# Shaping a minibinder for a DUF3782 protein

The target is a DUF3782 domain-containing protein from Thermoprotei.

Target sequence: MVIALREFSSLKEFIKSIDDEINELRKGLGELLRKLEEVRIRAEQERKIRELLSKLGRELPSALPNVIDFKNTRLILNPTPEQEVSSLEQAVESINNRVTYLQAIRKDLEVLGASDIEVKVVVIYVEGLPRIILLKM

Starting minibinder: MPRTAEEAVRDFDEANARFLAADEEDENEALPEAVAALRRYGRYFYENPDEEDPEHLIRFREGLANILKALQ

The predicted pose of the binder on its target:
């Protein structure tokens, strides 16, 4: 668990930081979706080729094991297009969930109304997401 | 995850329709739902290639283009 603390001079400045992160995440999401589509096209082409060869009686051997699981991470050596698609889908899901969470926080803060009052805002981030908001009036 | 082609299409069409109909503020909430639906739709037909046809591919590509346009 990674904990970070940031201070803002107002709730408005904190909300702006949320909007800035959402915008940056949306840019990254677009890049991931474009790459995912490119890789999915390759994966579909590879599947069609394997099906054609199978119909001609030329079955390709099963892929050798290419995944090494360490304690904290996974190595995939020379990933197949399918392995790449699955990995990119996880990245897309992760970013999409983060955007959803940040949007929910922003909406919650709008319920408090527009705060023009400058108060010290201390935000505790856990795993890079705002978890606790301290208002010091 | 959709369990049938019909469910995948319905899930995608509903999320995409809300996204396309949304005004500026509602678009922000609808966009992640559209992305999630697109991902599930694409995964379903990738795992069920015998159920794929040109209509489903076109639907996927149009949905992706709409999402990418909104992300620009």
């Amino acid at each position: 668990m990674v904990i970070a603390l940031r201070e803002f001079s107002s709730l408005k400045e904190f909300i702006k930081s949320i909007d800035d992160e959402i915008n940056e995440l949306r840019k990254g999401l677009g890049e991931l979706l474009r790459k995912l589509e490119e890789v999915r096209i390759r994966a579909e082409q590879e599947r069609k080729i394997r099906e054609l060869l199978s119909k001609l009686g030329r079955e390709l051997p099963s892929a050798l094991p290419n995944v090494i699981d360490f304690k904290n991470t996974r190595l995939i050596l020379n990933p197949t297009p399918e392995q790449e698609v699955s990995s990119l889908e996880q990245a897309v899901e992760s970013i999409n969930n983060r955007v959803t969470y940040l949007q929910a926080i922003r909406k919650d803060l709008e319920v408090l109304g527009a705060s023009d009052i400058e108060v010290k805002v201390v935000v505790i981030y856990v795993e890079g997401l705002p978890r606790i908001i301290l208002l010091k009036m | 995850m959709p369990r049938t082609a019909e469910e995948a299409v319905r899930d995608f069409d509903e999320a995409n329709a809300r996204f396309l109909a949304a005004d500026e503020e509602d678009e922000n909430e609808a966009l992640p739902e559209a992305v999630a639906a697109l991902r599930r739709y694409g995964r379903y037909f990738y795992e069920n290639p015998d159920e794929e046809d040109p209509e489903h591919l076109i639907r996927f590509r149009e949905g992706l283009a709409n999402i990418l346009k909104a992300l620009q």

All structures here are computed, and the effect of each replacement is inferred from those predictions rather than measured.

## Helix 2 and the adjoining loop

Is binding enhanced by changing the binder's Asn28 to Ser and Tyr46 to Ala? No, it is predicted to diminish. In the starting design, our first reference, Tyr46 rests against target Ala43, Arg47 and Glu82 and hydrogen-bonds to the last two, while Asn28 has a backbone hydrogen bond with target Gln103. The mutant cannot be placed reliably. Losing the large ring is a plausible cause, though Ser28 may contribute.

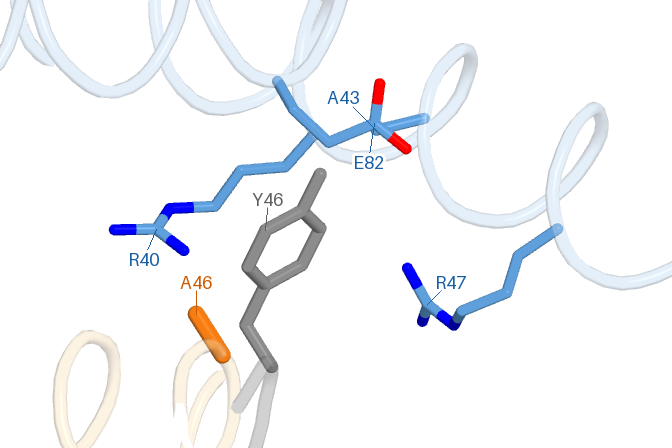
Tyr46 to Ala, with the old side chain gray, the new one orange, and target Arg40, Ala43, Arg47 and Glu82 blue. These views use one predicted model apiece and draw its polar contacts as dashes; the text goes by what most predictions agree on, which may be fewer bonds.

With Gly42 to Gln and Glu52 to Asp, is binding tightened or loosened? Seemingly neither, in the prediction. Gln42 hydrogen-bonds to target Arg40 and touches Val85, while Asp52 forms salt bridges with target Arg40 and Arg47 but remains near the like-charged Glu44. Binder Tyr46 meanwhile loses its hold on target Ala43 and Arg47, which may cancel the gains. The reference stays.

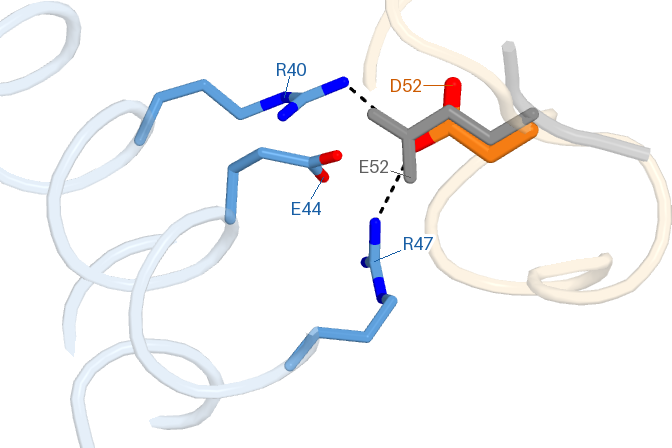
Glu52 to Asp beside target Arg40, Glu44 and Arg47, with the old binder laid onto the new pose.

Do Glu29 to Phe, Pro49 to Ser and Ile67 to His make a better binder? No, predicted binding is far worse. In the reference, Glu29 pairs with target Lys107, Pro49 leans on target Arg47, and Ile67 grazes target Leu33. The mutant has no dependable bound structure, so a lost charge pair and a looser loop are only possible explanations.

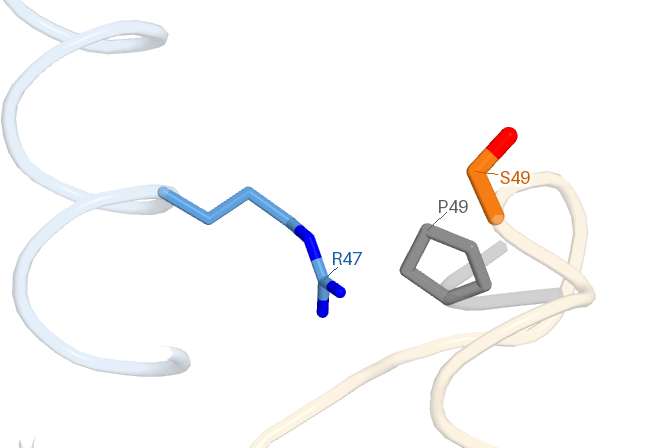
Pro49 to Ser near target Arg47, with the mutant laid onto the reference pose.

Is binding worse or better with Pro32 to Val alone? Worse, by prediction. Pro32 sits in helix 2 and shares a backbone hydrogen bond with target Asn96. With valine, the binder's placement becomes uncertain. Proline restricts the backbone, so it may hold this stretch in a shape that suits the target.

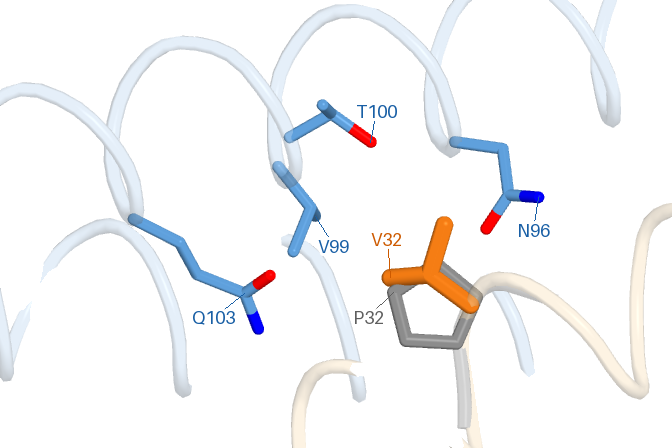
Pro32 to Val beside target Asn96, Val99, Thr100 and Gln103.

## The face formed by helices 2 and 3

Is binding enhanced by combining Asn28 to Lys, Tyr46 to Arg and Leu64 to Asn? Yes, predicted binding improves, and this mutant becomes the reference. Arg46 gives up tyrosine's contacts with target Ala43 and Arg47, lies against Val85, and forms salt bridges with Glu82 and Glu89, while binder Arg43 loses its own bridge to Glu89. Where Leu64 simply touched target Glu37, Asn64 hydrogen-bonds to it and to the backbone of Leu33. Lys28 trades target Gln103 for the like-charged Arg26. A better match to the target's acidic groups probably helps, but no single replacement can take the credit.

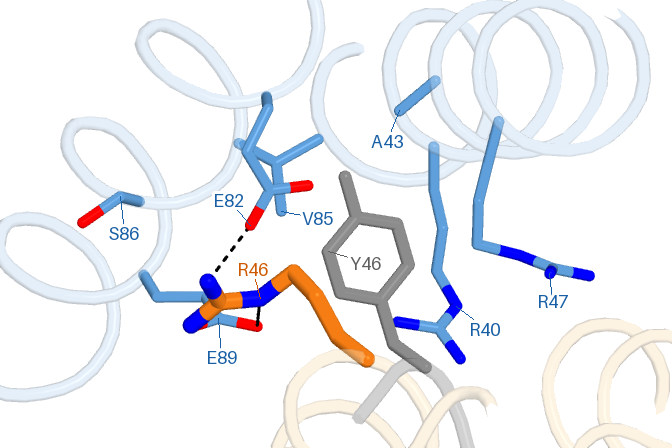
Tyr46 to Arg among target residues including Arg40, Glu82, Val85 and Glu89.

With Leu57 to Phe, is binding tightened or loosened? Neither, by the look of the prediction, so leucine stays. Leu57 in helix 3 only brushes target Arg40, Ile41 and Glu44, and the larger ring finds no lasting contact. There seems to be little here for it to lose.

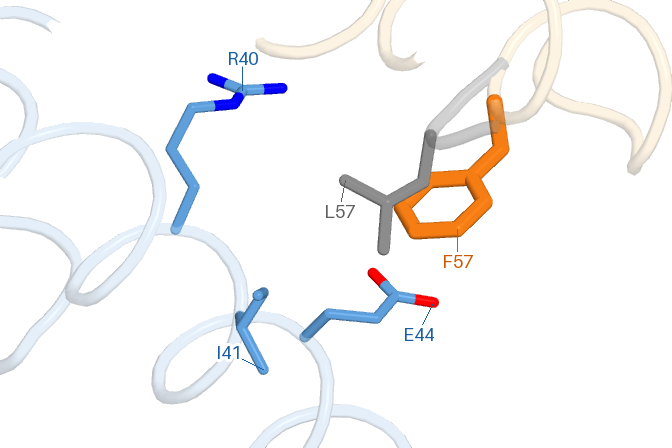
Leu57 to Phe near target Arg40, Ile41 and Glu44.

Does Phe45 to Arg help the binder hold the target? No, computed binding is far worse, with no trustworthy placement. Phe45 has no steady target contact, so the interface does not explain this. The ring may support the binder's own fold, a job a charged side chain would do poorly.

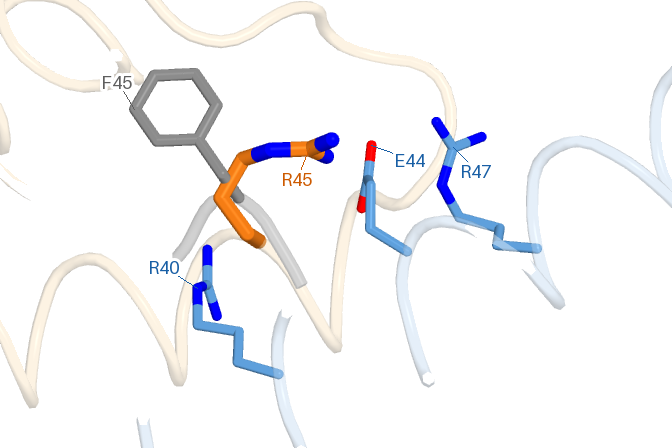
Phe45 to Arg near target Arg40, Glu44 and Arg47, with the mutant laid onto the reference pose.

## Around the loop and along helix 2

Is binding worse or better with Glu52 to Gln and Ile58 to Arg? Better, as modelled, and both enter the reference. Glu52 had a salt bridge with target Arg47 but also sat near the negative Glu44, whereas neutral Gln52 just skims Arg47. Relief from repulsion may outweigh the lost bridge. Neither Ile58 nor Arg58 steadily touches the target, although an indirect contribution remains possible.

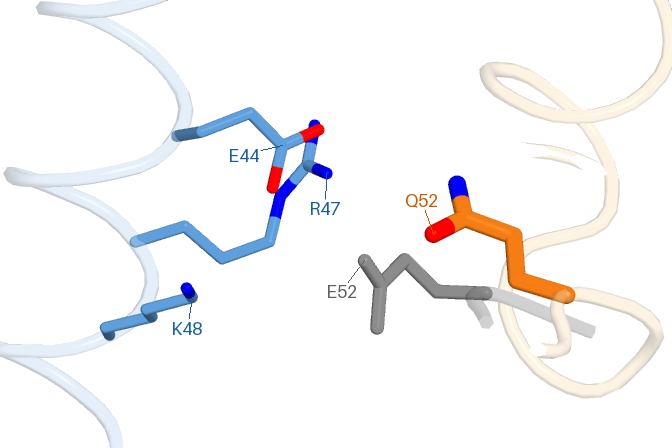
Glu52 to Gln beside target Glu44, Arg47 and Lys48.

Is binding enhanced by Arg39 to Met? Yes, it is predicted to be, and Met39 joins the reference. Arg39 lay against target Leu33, Leu36 and Val92 while bridging to Glu89. Methionine loses that bridge and nestles among target Leu36, Glu89, Val92 and Glu93, suggesting that a flexible, uncharged chain suits this partly greasy patch. Elsewhere, binder Arg43 gains a salt bridge with target Glu93 and Gly42 a backbone hydrogen bond with target Arg40, while Glu29 loses its bridge to target Lys107.

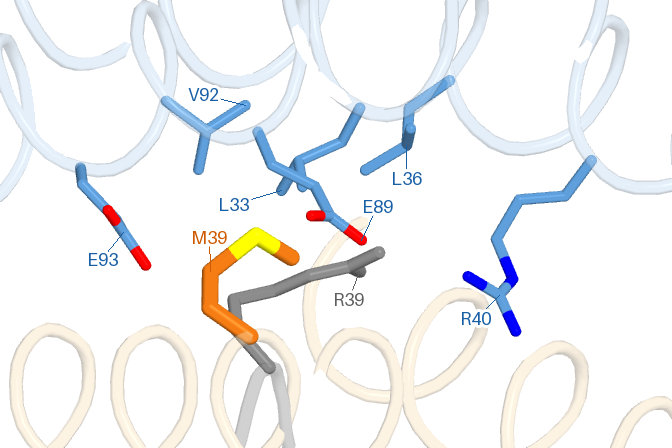
Arg39 to Met among target residues including Leu36, Glu89, Val92 and Glu93.

With Val35 to Tyr and Arg46 to Trp, is binding tightened or loosened? Greatly loosened, according to the prediction, which settles on no reliable complex. Val35 fits against target Leu29 and Asn96, where tyrosine may be too bulky. Tryptophan cannot reproduce Arg46's salt bridges with target Glu82 and Glu89. Either change could be responsible.

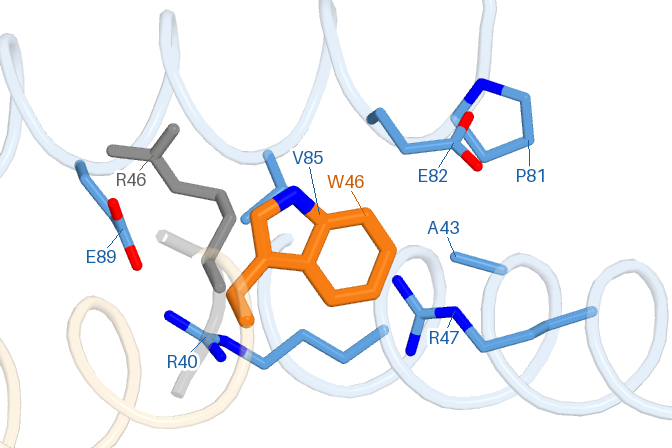
Arg46 to Trp near target residues including Glu82, Val85 and Glu89.

Do Lys28 to Pro, Met39 to Tyr and Leu71 to Asp improve binding? No, it is expected to fall sharply. Pro28 exchanges target Arg26 for a backbone hydrogen bond with Gln103. Of methionine's target partners, Tyr39 keeps only Glu93. Leu71 rested on target Arg26 and Leu29, but Asp71 hardly reaches Arg26. Lost nonpolar packing is a likely cause, and new salt bridges elsewhere do not make up the difference.

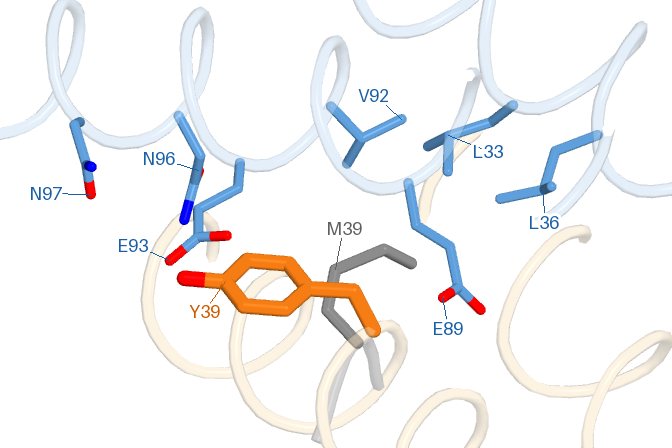
Met39 to Tyr among target residues including Leu36, Val92 and Glu93.

## Helix 3 and its neighbors

Is binding worse or better with Lys28 to Glu and Arg61 to Ile? Neither: predicted binding is about the same, and the reference stands. Glu28 leaves target Arg26 for Gln103. Ile61 loses arginine's salt bridge with target Glu37 but still lies against Glu37 and Ile41. Packing may matter more than charge at position 61, unless the two replacements offset each other.

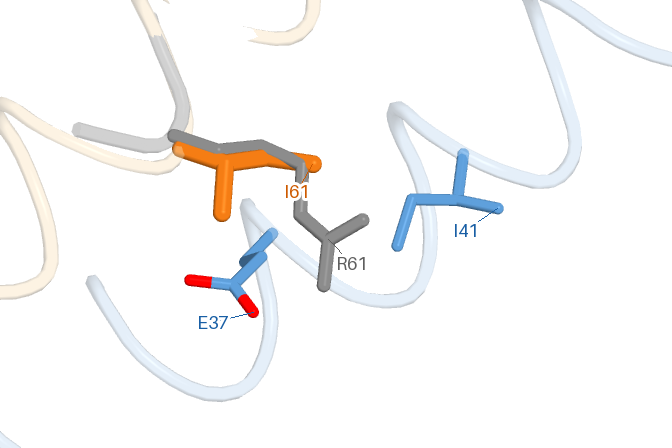
Arg61 to Ile beside target Glu37 and Ile41.

Is binding enhanced by Arg61 to Asn with Asn64 to Lys? No, it is greatly diminished in the prediction. The short Asn61 loses touch with target Glu37 and Ile41. Lys64 touches Glu37 without forming a salt bridge, and gives up asparagine's hydrogen bonds to that residue and the target's Leu33 backbone. An opposite charge nearby is apparently no substitute for side chains that fit.

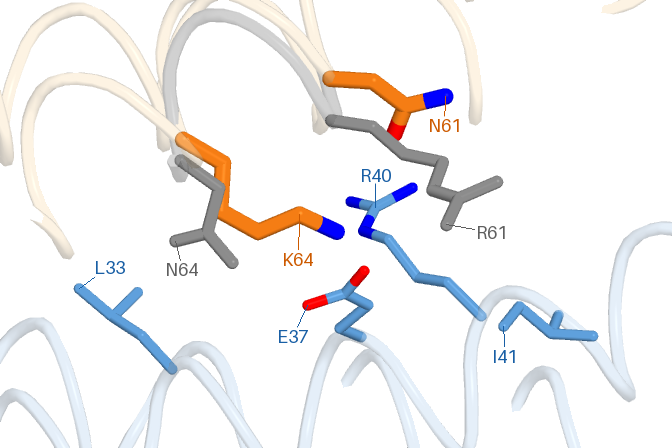
Asn64 to Lys and Arg61 to Asn beside target Leu33, Glu37, Arg40 and Ile41.

With Pro32 to Ala and Leu57 to Tyr, is binding tightened or loosened? Loosened, by the look of the model. Ala32 keeps the backbone hydrogen bond with target Asn96 but loses proline's contact with Gln103. Leu57 now sits against target Ile41 and Glu44 in the reference, whereas Tyr57 merely grazes Glu44. Thinner packing at either site could explain the decline.

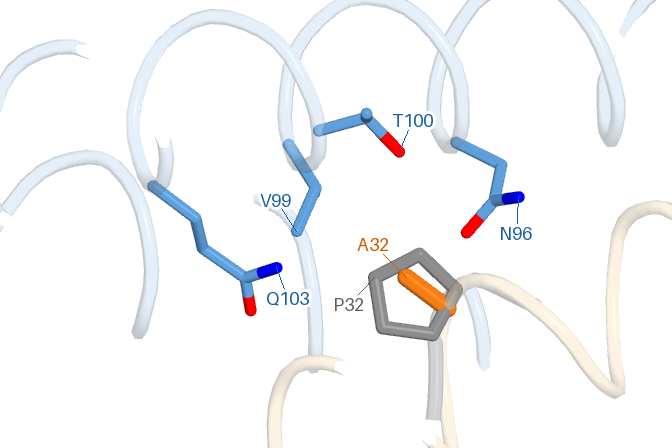
Pro32 to Ala beside target Asn96, Val99, Thr100 and Gln103.

Do Met39 to Lys and Gln52 to Leu strengthen binding? No, predicted binding weakens. Lys39 forms a salt bridge with target Glu93, but binder Arg43 loses its own, and methionine's contacts with target Leu36 and Val92 disappear. Leu52 leaves target Arg47 and only brushes Glu44. The mutant seems to swap one bridge for another while sacrificing packing.

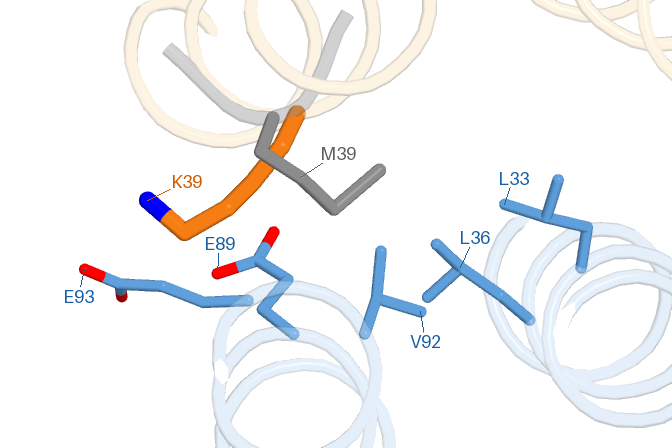
Met39 to Lys among target Leu33, Leu36, Glu89, Val92 and Glu93.

Is binding worse or better with Arg61 to Ile, Leu68 to Gln and Leu71 to Glu? Worse, as computed. Ile61 again keeps its packing without the salt bridge. Gln68 retains leucine's contacts with target Gly30 and Arg34 and adds hydrogen bonds to both. Glu71 loses target Leu29 and scarcely meets Arg26 and Gly30. This echoes Asp71 and makes position 71 a suspect, though it is never changed alone.

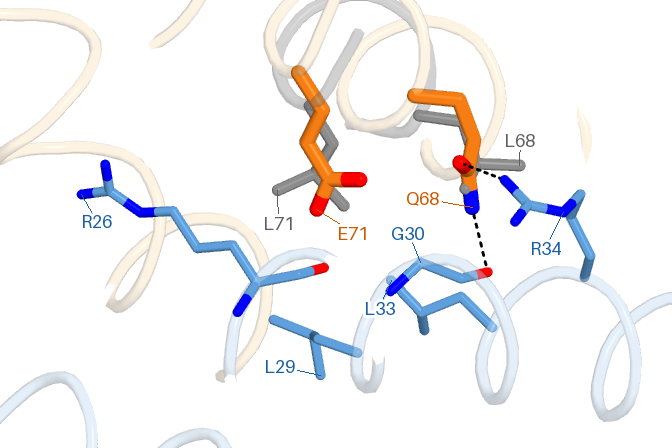
Leu68 to Gln and Leu71 to Glu beside target Arg26, Leu29, Gly30, Leu33 and Arg34.

## The whole interface

The best design is the reference completed by Arg39 to Met, which also carries Lys28, Arg46, Gln52, Arg58 and Asn64. It is predicted to bind far better than the start, with a confidently modelled interface.

Final sequence: MPRTAEEAVRDFDEANARFLAADEEDEKEALPEAVAALMRYGRYFRENPDEQDPEHLRRFREGNANILKALQ

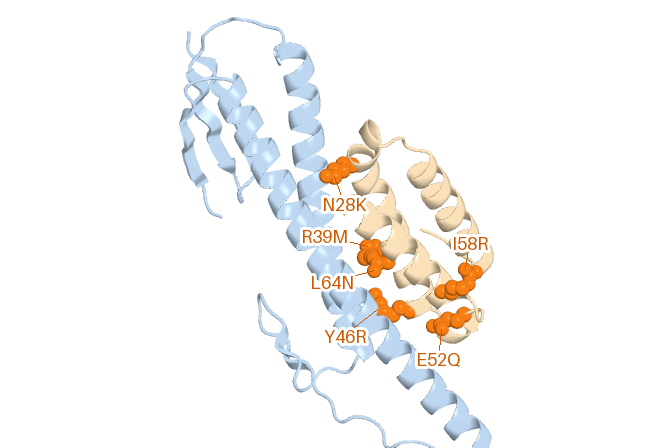
The final complex, with the target pale blue, the binder pale orange, and side chains that differ from the start as orange spheres.

Along binder helix 2, the predictions favor proline at 32 and a flexible, nonpolar methionine at 39 against target Leu36 and Val92. They also favor keeping Phe45, despite its lack of steady target contact. Each of these preferences rests on a single replacement.

The others come from combined changes and are less certain. They point to a compact valine at 35, arginine at 46 to pair with target Glu82 and Glu89, and a neutral polar residue at 52 beside target Arg47. On helix 3, they favor enough reach at 61 to meet target Glu37 and Ile41, a hydrogen-bonding asparagine at 64, and leucine at 71 against target Arg26 and Leu29. Binder position 28 appears to accept either charge.

The predictions argue against arginine at 45 and, more tentatively, against tyrosine at 35 or 39 and acids at 71. Across this interface, they give little reward for a new salt bridge that comes at the cost of nonpolar packing.